Q: What are the two starting sequences?

A: The target is a DUF2492 family protein from Candidatus Schmidhempelia bombi: MSHELCLFLIFKYLTKRYKMTSIHGHEVIAMIQENHYQNDKELLEHMNQKFGEHAKFHTCSQSNLSAYELICFLQRRGKVVTTENNVLAINPQRICSH

The binder is an antibody Fv, numbered sequentially along each chain: VH: QVQLKESGPGLVAPSQSLSITCTVSGFSLTDYSVNWVRQPPGKGLEWLGMINFFGNTGYNSALKSRLSISKDNSKSQVFLKMNSLHTDDTARYYCARLGRGGSFYWGQGTTLTVSS VL: DIQMTQSPASLSASVGETVTITCRASGNIDNVLAWYQQKQGKSPQLLVYYASFLLDGVPSRFSGSGSGTQYSLKINSLQPEDFGSYYCQHLYSTPLTFGGGTKLEIK

Predicted starting complex, target first:
């Protein structure tokens, strides 16, 4: 997953308002902490099942992200790391309290 | 509050089949995987298999031919089946959910004795 | 499949001593490792997750460390309630295998 592409997508969404049904990125962090994901595709599919394919996500600094864009953002910020075997993990030292 | 509770037959004859039910509460089976682990008397923990939030399963390779895991999301139940029981299958059987940092929330476990 | 080799298999120590239990993985598990304590007749209880983070409520005399394939659980100033069995488990990839366990007995 390209960091430059993730940055472009995040920048395009900086001016958008949060929606009432927007899901906070902390819910996705909790999913990764509490399940084993073999790769980011598996996480993406689970997010689609849990929240719907067209769900939007936000963080403290970003809004109107797709599931894919949120995963990219969390990886870019070092909160989600991909291991050598493509397994997703959370770096607990990078989790903000809010 | 997250809880898992195992329920099984207690005593089964060799060559018969085991069926154990894990009833969960405090979470949805569409959100979390459930794992099965056993512990023979006086011995260590052995991972048996899992069923994930999609219903996909994985099994301990040594036991794969005899194991089947399934679930009913609406009843909050996960089922472990094991065929062709041997006395070595005598153990305490646990169901467990992943929790913080890739660790388990454990059920209380249920004892299976395989004896003629 | 990644195997976990845990040592020692048993350990006797006195109250107040410091003990160390080790686990070696047969391949890199990137700190995706938990440590459990099990009292006789009870379910295992989580102590440490992600190799080094203590579960809330676990006494600070417990600490986990390691990386790659080598991991340790250290218990400083051993207390009577600390004896029992200890297990590591990797959760890096299925199968989610356990170490063989360490029985900690108080002298």
């Amino acid at each position: 997953m390209s960091h430059e592409l993730c940055l472009f997508l995040i920048f395009k969404y900086l001016t958008k308002r949060y929606k009432m049904t927007s899901i906070h990125g902390h819910e996705v962090i909790a999913m990764i902490q509490e399940n084993h994901y073999q790769n980011d595709k598996e996480l993406l599919e689970h997010m689609n099942q849990k929240f719907g394919e067209h769900a939007k996500f936000h963080t403290c600094s970003q809004s109107n992200l797709s599931a894919y864009e949120l995963i990219c953002f969390l990886q870019r910020r070092g909160k989600v790391v991909t291991t050598e075997n493509n397994v997703l993990a959370i770096n607990p030292q990078r989790i903000c309290s809010h | 509050q997250v809880q898992l509770k195992e329920s099984g037959p207690g005593l089964v004859a060799p060559s018969q089949s085991l069926s154990i039910t894990c009833t969960v509460s405090g979470f949805s089976l569409t959100d979390y995987s459930v794992n099965w682990v056993r512990q023979p008397p006086g011995k260590g923990l052995e991972w048996l298999g899992m069923i994930n939030f999609f219903g996909n399963t994985g099994y301990n390779s040594a036991l794969k031919s005899r194991l089947s895991i399934s679930k009913d999301n609406s009843k909050s139940q996960v089922f472990l089946k094991m065929n062709s029981l041997h006395t070595d299958d005598t153990a305490r059987y646990y169901c467990a959910r992943l929790g913080r940092g890739g660790s388990f929330y454990w059920g209380q476990g249920t004892t299976l004795t395989v004896s003629s | 499949d990644i195997q976990m080799t845990q040592s020692p298999a048993s350990l006797s120590a006195s109250v107040g001593e410091t003990v160390t239990i080790t686990c070696r993985a047969s391949g890199n598990i990137d700190n995706v490792l938990a440590w459990y304590q099990q009292k006789q007749g009870k379910s295992p209880q989580l102590l440490v997750y992600y190799a080094s983070f203590l579960l809330d409520g676990v006494p600070s005399r417990f600490s986990g460390s390691g990386s790659g394939t080598q991991y340790s659980l250290k218990i400083n100033s051993l207390q009577p309630e600390d004896f029992g069995s200890y297990y590591c488990q990797h959760l890096y990839s299925t199968p989610l295998t356990f170490g063989g366990g360490t029985k900690l007995e108080i002298k």

Q: Where does the antibody sit?

A: The heavy chain meets target Glu34, the Asn35 to Tyr37 loop, and a helical face bearing Glu42, Glu45, His46 and Gln49. The light chain reaches target His36, Thr83, Asn85, Pro92 and Gln93. All structures and binding outcomes here are computed predictions, not measurements. Each step is compared with the reference, the highest-ranking design up to that point.

Q: What does heavy-chain p.Gly101Asp do in CDR-H3?

A: It ranks lower. Gly101 only grazes target Gln33, and with aspartate the complex cannot be modelled reliably. The loop may need glycine's flexibility or small size.

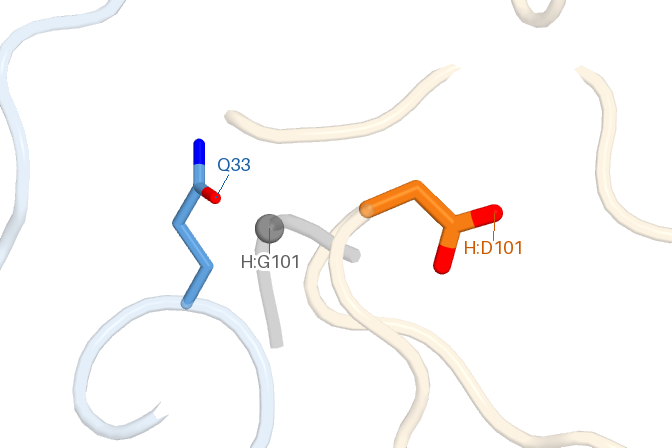
Heavy-chain p.Gly101Asp is overlaid on the earlier pose near target Gln33, with old side chains gray, new ones orange and target residues blue in all close-ups. These views use one predicted model apiece and draw its polar contacts as dashes; the discussion ignores those that don't recur across predictions.

Q: And heavy-chain p.Gly99Tyr, in the same loop?

A: Predicted affinity is higher, and this becomes the reference. Tyrosine brushes target Gln33 and Glu34 just as glycine does, so the contacts do not explain the gain. It might restrict the loop's motion.

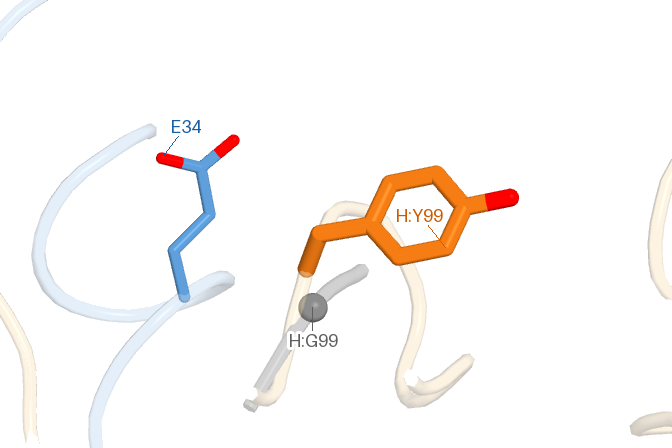
Heavy-chain p.Gly99Tyr is shown with target Glu34.

Q: What about heavy-chain p.Ser33Ile + light-chain p.Asp30Glu, in CDR-H1 and CDR-L1?

A: The pair is predicted to be helpful, and both changes join the reference. Ile33 keeps serine's backbone hydrogen bond to target Asn35, while its larger, nonpolar side chain now rests against Asn35 and His36. Like aspartate, Glu30 lies against target Thr83 and hydrogen-bonds to the backbone of Glu84, close to that residue's own negative charge. Heavy-chain Leu98 loses its contact with target Glu34. The added packing is a plausible cause, but neither change is tested alone.

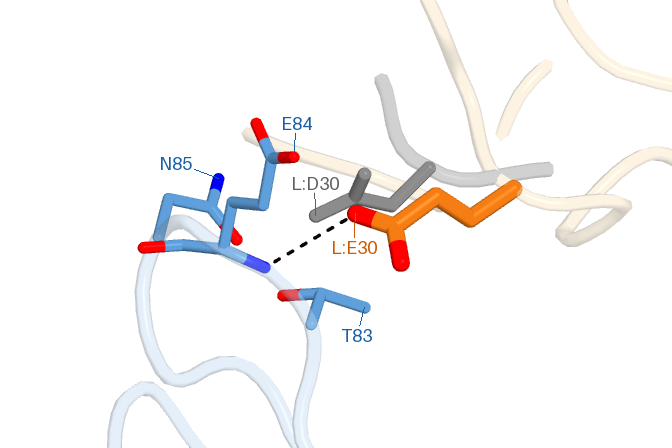
Light-chain p.Asp30Glu is shown with target Thr83, Glu84 and Asn85.

Q: How does heavy-chain p.Tyr32Trp fare in CDR-H1?

A: It ranks far lower. Tyr32 both leans on target Glu34 and hydrogen-bonds to it, whereas tryptophan leaves the binding geometry uncertain. It is still aromatic, but its greater bulk and missing hydroxyl probably spoil that pairing.

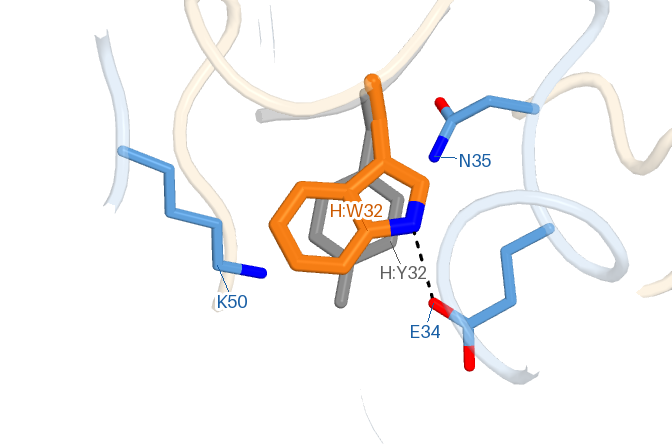
Heavy-chain p.Tyr32Trp is shown with target Glu34, Asn35 and Lys50.

Q: What follows from light-chain p.Leu91Thr in CDR-L3?

A: The predicted effect is strongly negative. In the reference, Leu91 makes only slight contact with target His36, too little to explain why threonine yields no dependable model. Leucine may support the loop's shape in a way a short, polar side chain cannot.

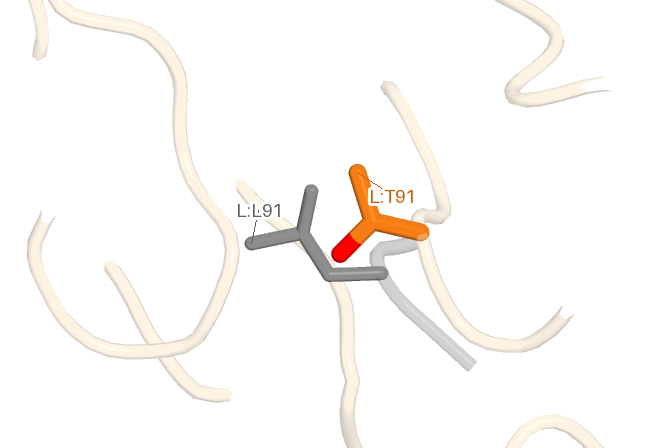
Light-chain p.Leu91Thr is shown, with no target residue near enough to draw.

Q: And next door, light-chain p.Tyr92Leu?

A: This is a poorer predicted binder. Tyrosine lies against target Thr83 and Asn85. Leucine gives up that packing and makes a backbone hydrogen bond to target His36, while heavy-chain Asp31 loses contact with target Lys50. The new bond apparently cannot compensate for the broad ring.

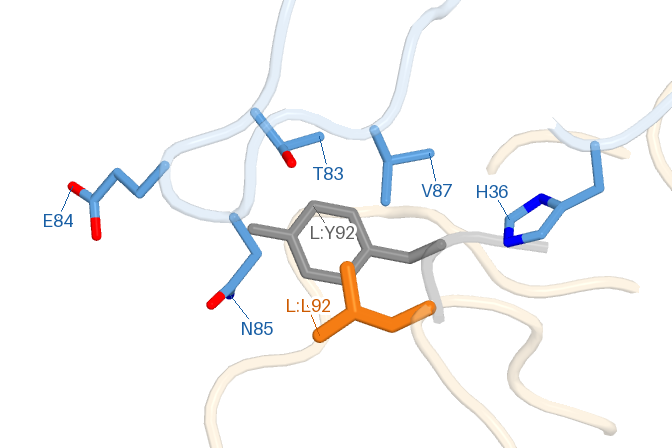
Light-chain p.Tyr92Leu is shown with target His36, Thr83, Glu84, Asn85 and Val87.

Q: What happens with light-chain p.Tyr49Arg, in the framework?

A: Predicted affinity is much lower. Tyr49 sits against target Pro92, and the arginine variant has no trustworthy placement. Aromatic rings pair well with proline, so a flexible, charged side chain is probably a poor substitute.

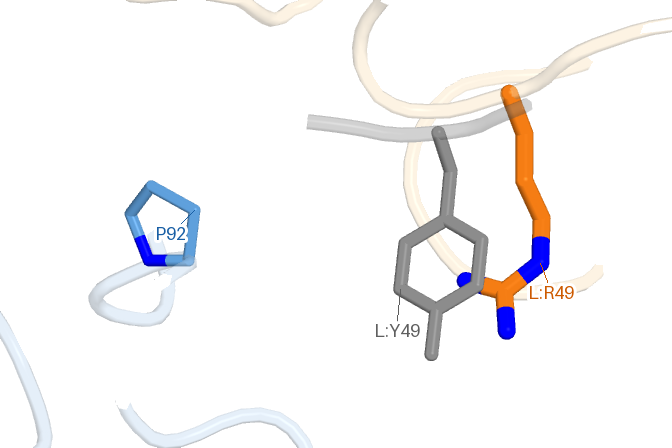
Light-chain p.Tyr49Arg is shown with target Pro92.

Q: What about light-chain p.Ser93Thr in CDR-L3?

A: It is predicted to be harmful. Both residues merely skim target His36 and Asn85, so the contacts leave the loss unexplained.

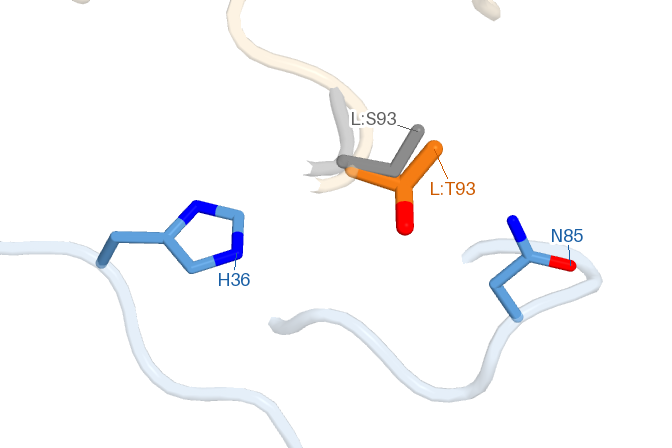
Light-chain p.Ser93Thr is shown with target His36 and Asn85.

Q: How does heavy-chain p.Tyr32Ile compare?

A: It ranks far below the reference. Isoleucine's side chain cannot reproduce tyrosine's hydrogen bond to target Glu34, and no convincing complex emerges. Taken with the tryptophan result, this suggests the position needs tyrosine's particular shape and hydroxyl, beyond simple hydrophobicity.

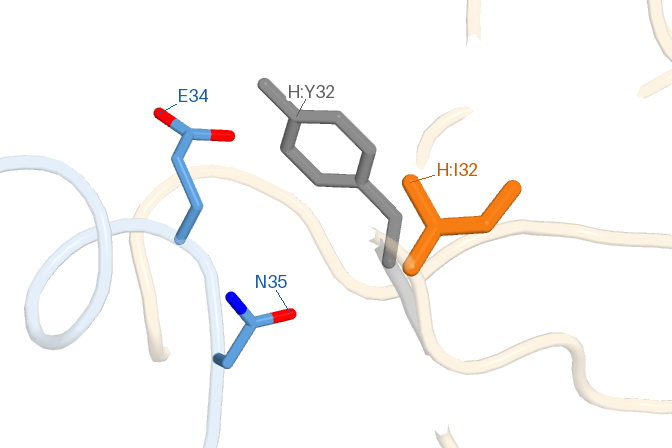
Heavy-chain p.Tyr32Ile is shown with target Glu34 and Asn35.

Q: What does heavy-chain p.Met50Ala do in CDR-H2?

A: It is predicted to be harmless, ranking about level, and the reference keeps methionine. Met50 just reaches target His36, while alanine makes no lasting contact, and heavy-chain Leu98 regains its packing against target Glu34. Either the methionine contributes little or these shifts offset each other.

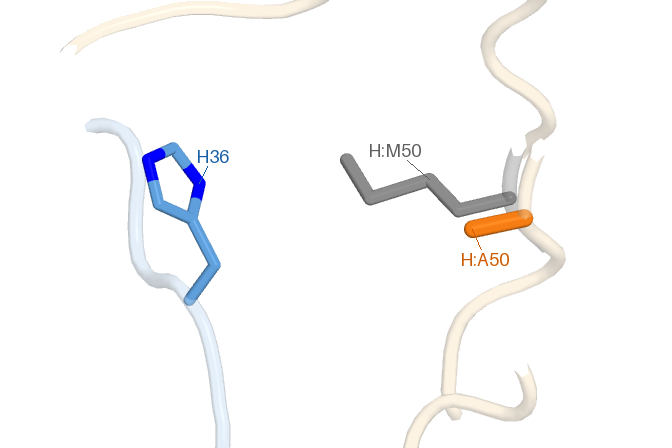
Heavy-chain p.Met50Ala is shown with target His36.

Q: And light-chain p.Tyr92Arg?

A: The predicted effect is sharply negative. Tyrosine's fit against target Thr83 and Asn85 gives way to an unreliable model, even though acidic target Glu84 is nearby. As with leucine, the missing ring may be the problem, and here a positive charge could add to it.

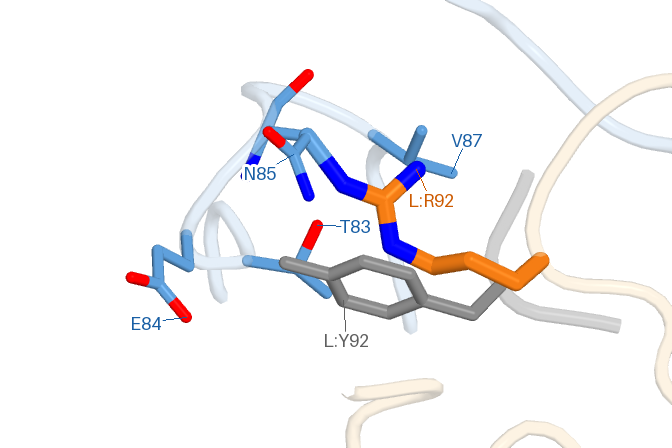
Light-chain p.Tyr92Arg is shown with target Thr83, Glu84, Asn85 and Val87.

Q: What comes of heavy-chain p.Asp31His + light-chain p.Tyr92Leu?

A: Together they make a much poorer predicted binder. In the reference, Asp31 in CDR-H1 hydrogen-bonds through its backbone to target Asn35 and lies against Lys50, while Tyr92 covers target Thr83 and Asn85. The variant cannot be placed with confidence. Leu92 alone costs less, so His31 seems to add harm in this pairing, perhaps by removing a negative charge beside the lysine.

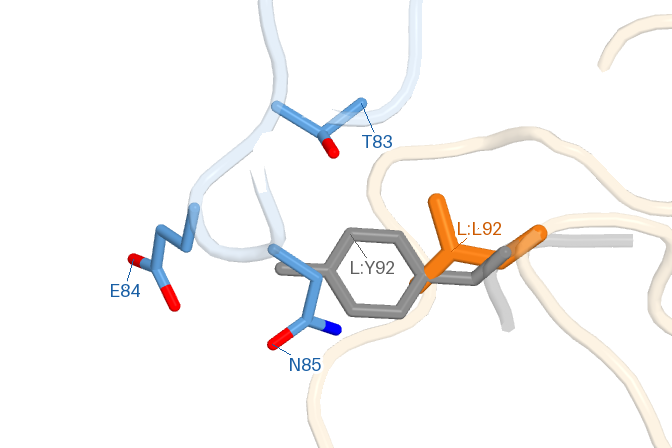
Light-chain p.Tyr92Leu is shown with target Thr83, Glu84 and Asn85.

Q: What about light-chain p.Val32Leu in CDR-L1?

A: Predicted affinity is much higher, and this becomes the reference. Valine grazes only target Ala89, while the longer leucine also reaches Thr83 and Val87. It may fill a gap over this largely nonpolar strand surface, though such light contacts only partly explain so large a gain.

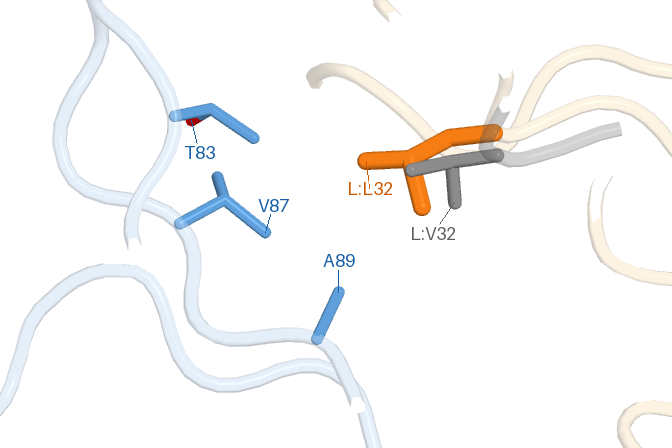
Light-chain p.Val32Leu is shown with target Thr83, Val87 and Ala89.

Q: How does heavy-chain p.Phe53Val + p.Tyr99Gln fare?

A: The pair ranks lower. Phe53 in CDR-H2 nestles among target Asn35, Tyr37, Glu42 and His46, but the smaller valine retains only His46. Heavy-chain Asn52 also loses its hydrogen bond to target Glu42. Gln99 brushes target Gln33 and Glu34 as tyrosine does. The lost packing is the likelier cause, although the two changes are not separated.

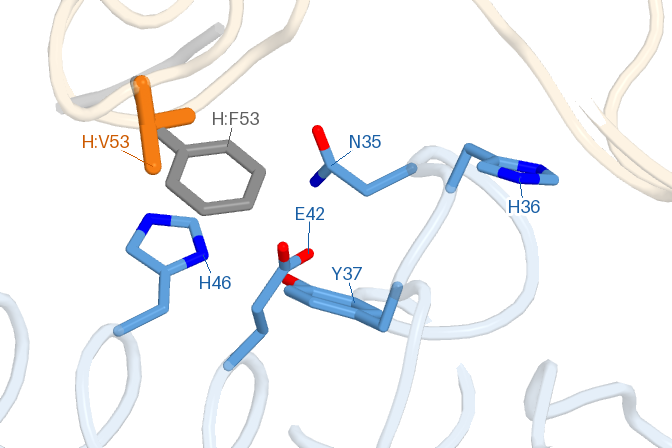
Heavy-chain p.Phe53Val is shown with target Asn35, His36, Tyr37, Glu42 and His46.

Q: And heavy-chain p.Leu98Thr in CDR-H3?

A: It is predicted to be harmful. Leucine rests on target Asn35, whereas threonine contacts Glu34 instead. The shorter, more polar side chain probably covers the target loop less well.

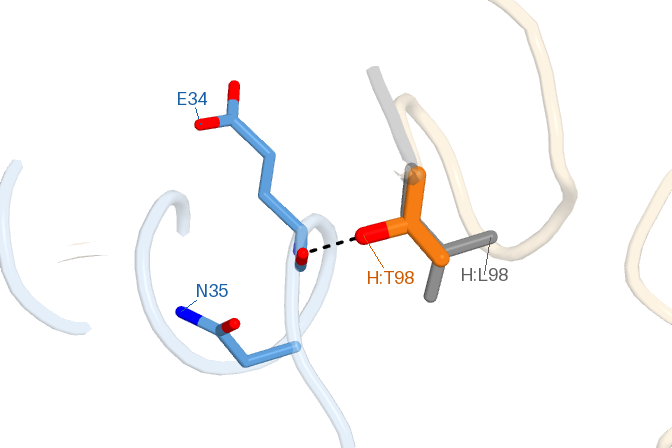
Heavy-chain p.Leu98Thr is shown with target Glu34 and Asn35.

Q: Which design ranks highest overall?

A: The one carrying heavy-chain p.Ser33Ile + p.Gly99Tyr and light-chain p.Asp30Glu + p.Val32Leu. It is a far better predicted binder than the start, with a confidently modelled interface.

Its sequence is: VH: QVQLKESGPGLVAPSQSLSITCTVSGFSLTDYIVNWVRQPPGKGLEWLGMINFFGNTGYNSALKSRLSISKDNSKSQVFLKMNSLHTDDTARYYCARLYRGGSFYWGQGTTLTVSS VL: DIQMTQSPASLSASVGETVTITCRASGNIENLLAWYQQKQGKSPQLLVYYASFLLDGVPSRFSGSGSGTQYSLKINSLQPEDFGSYYCQHLYSTPLTFGGGTKLEIK

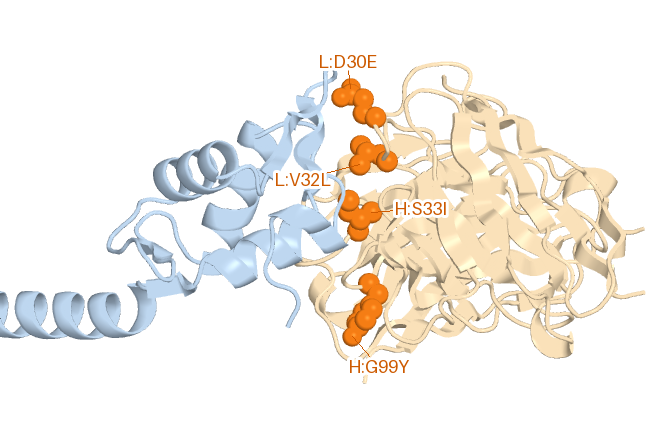
The final complex is shown with the target pale blue, the binder pale orange and side chains that differ from the start as orange spheres.

Q: What does this target want from a binder?

A: The predictions favor aromatic rings at the main contacts. On the heavy chain, that means Tyr32 hydrogen-bonding to target Glu34, and Phe53 between the target's Asn35 loop and His46. On the light chain, it means Tyr49 against target Pro92 and Tyr92 over Thr83 and Asn85. Heavy-chain Thr30, Asn52 and Phe54 and light-chain Tyr50 and Phe53 also carry the modelled interface, but are never varied.

Around these, the predictions favor aliphatic side chains with enough reach: light-chain Leu32 over the target's strands, light-chain Leu91, and heavy-chain Leu98 against target Asn35. Heavy-chain Ile33 and light-chain Glu30 are supported only as a pair. Heavy-chain position 99 prefers tyrosine to glycine, and Asp31 on that chain looks worth keeping near target Lys50.

They argue against replacing the contact tyrosines, even with tryptophan at heavy-chain position 32, and against arginine at light-chain 49 or 92. Threonine at light-chain 91 or 93 or heavy-chain 98, and aspartate at heavy-chain 101, are also disfavored. A faint contact does not mean a position is free to change.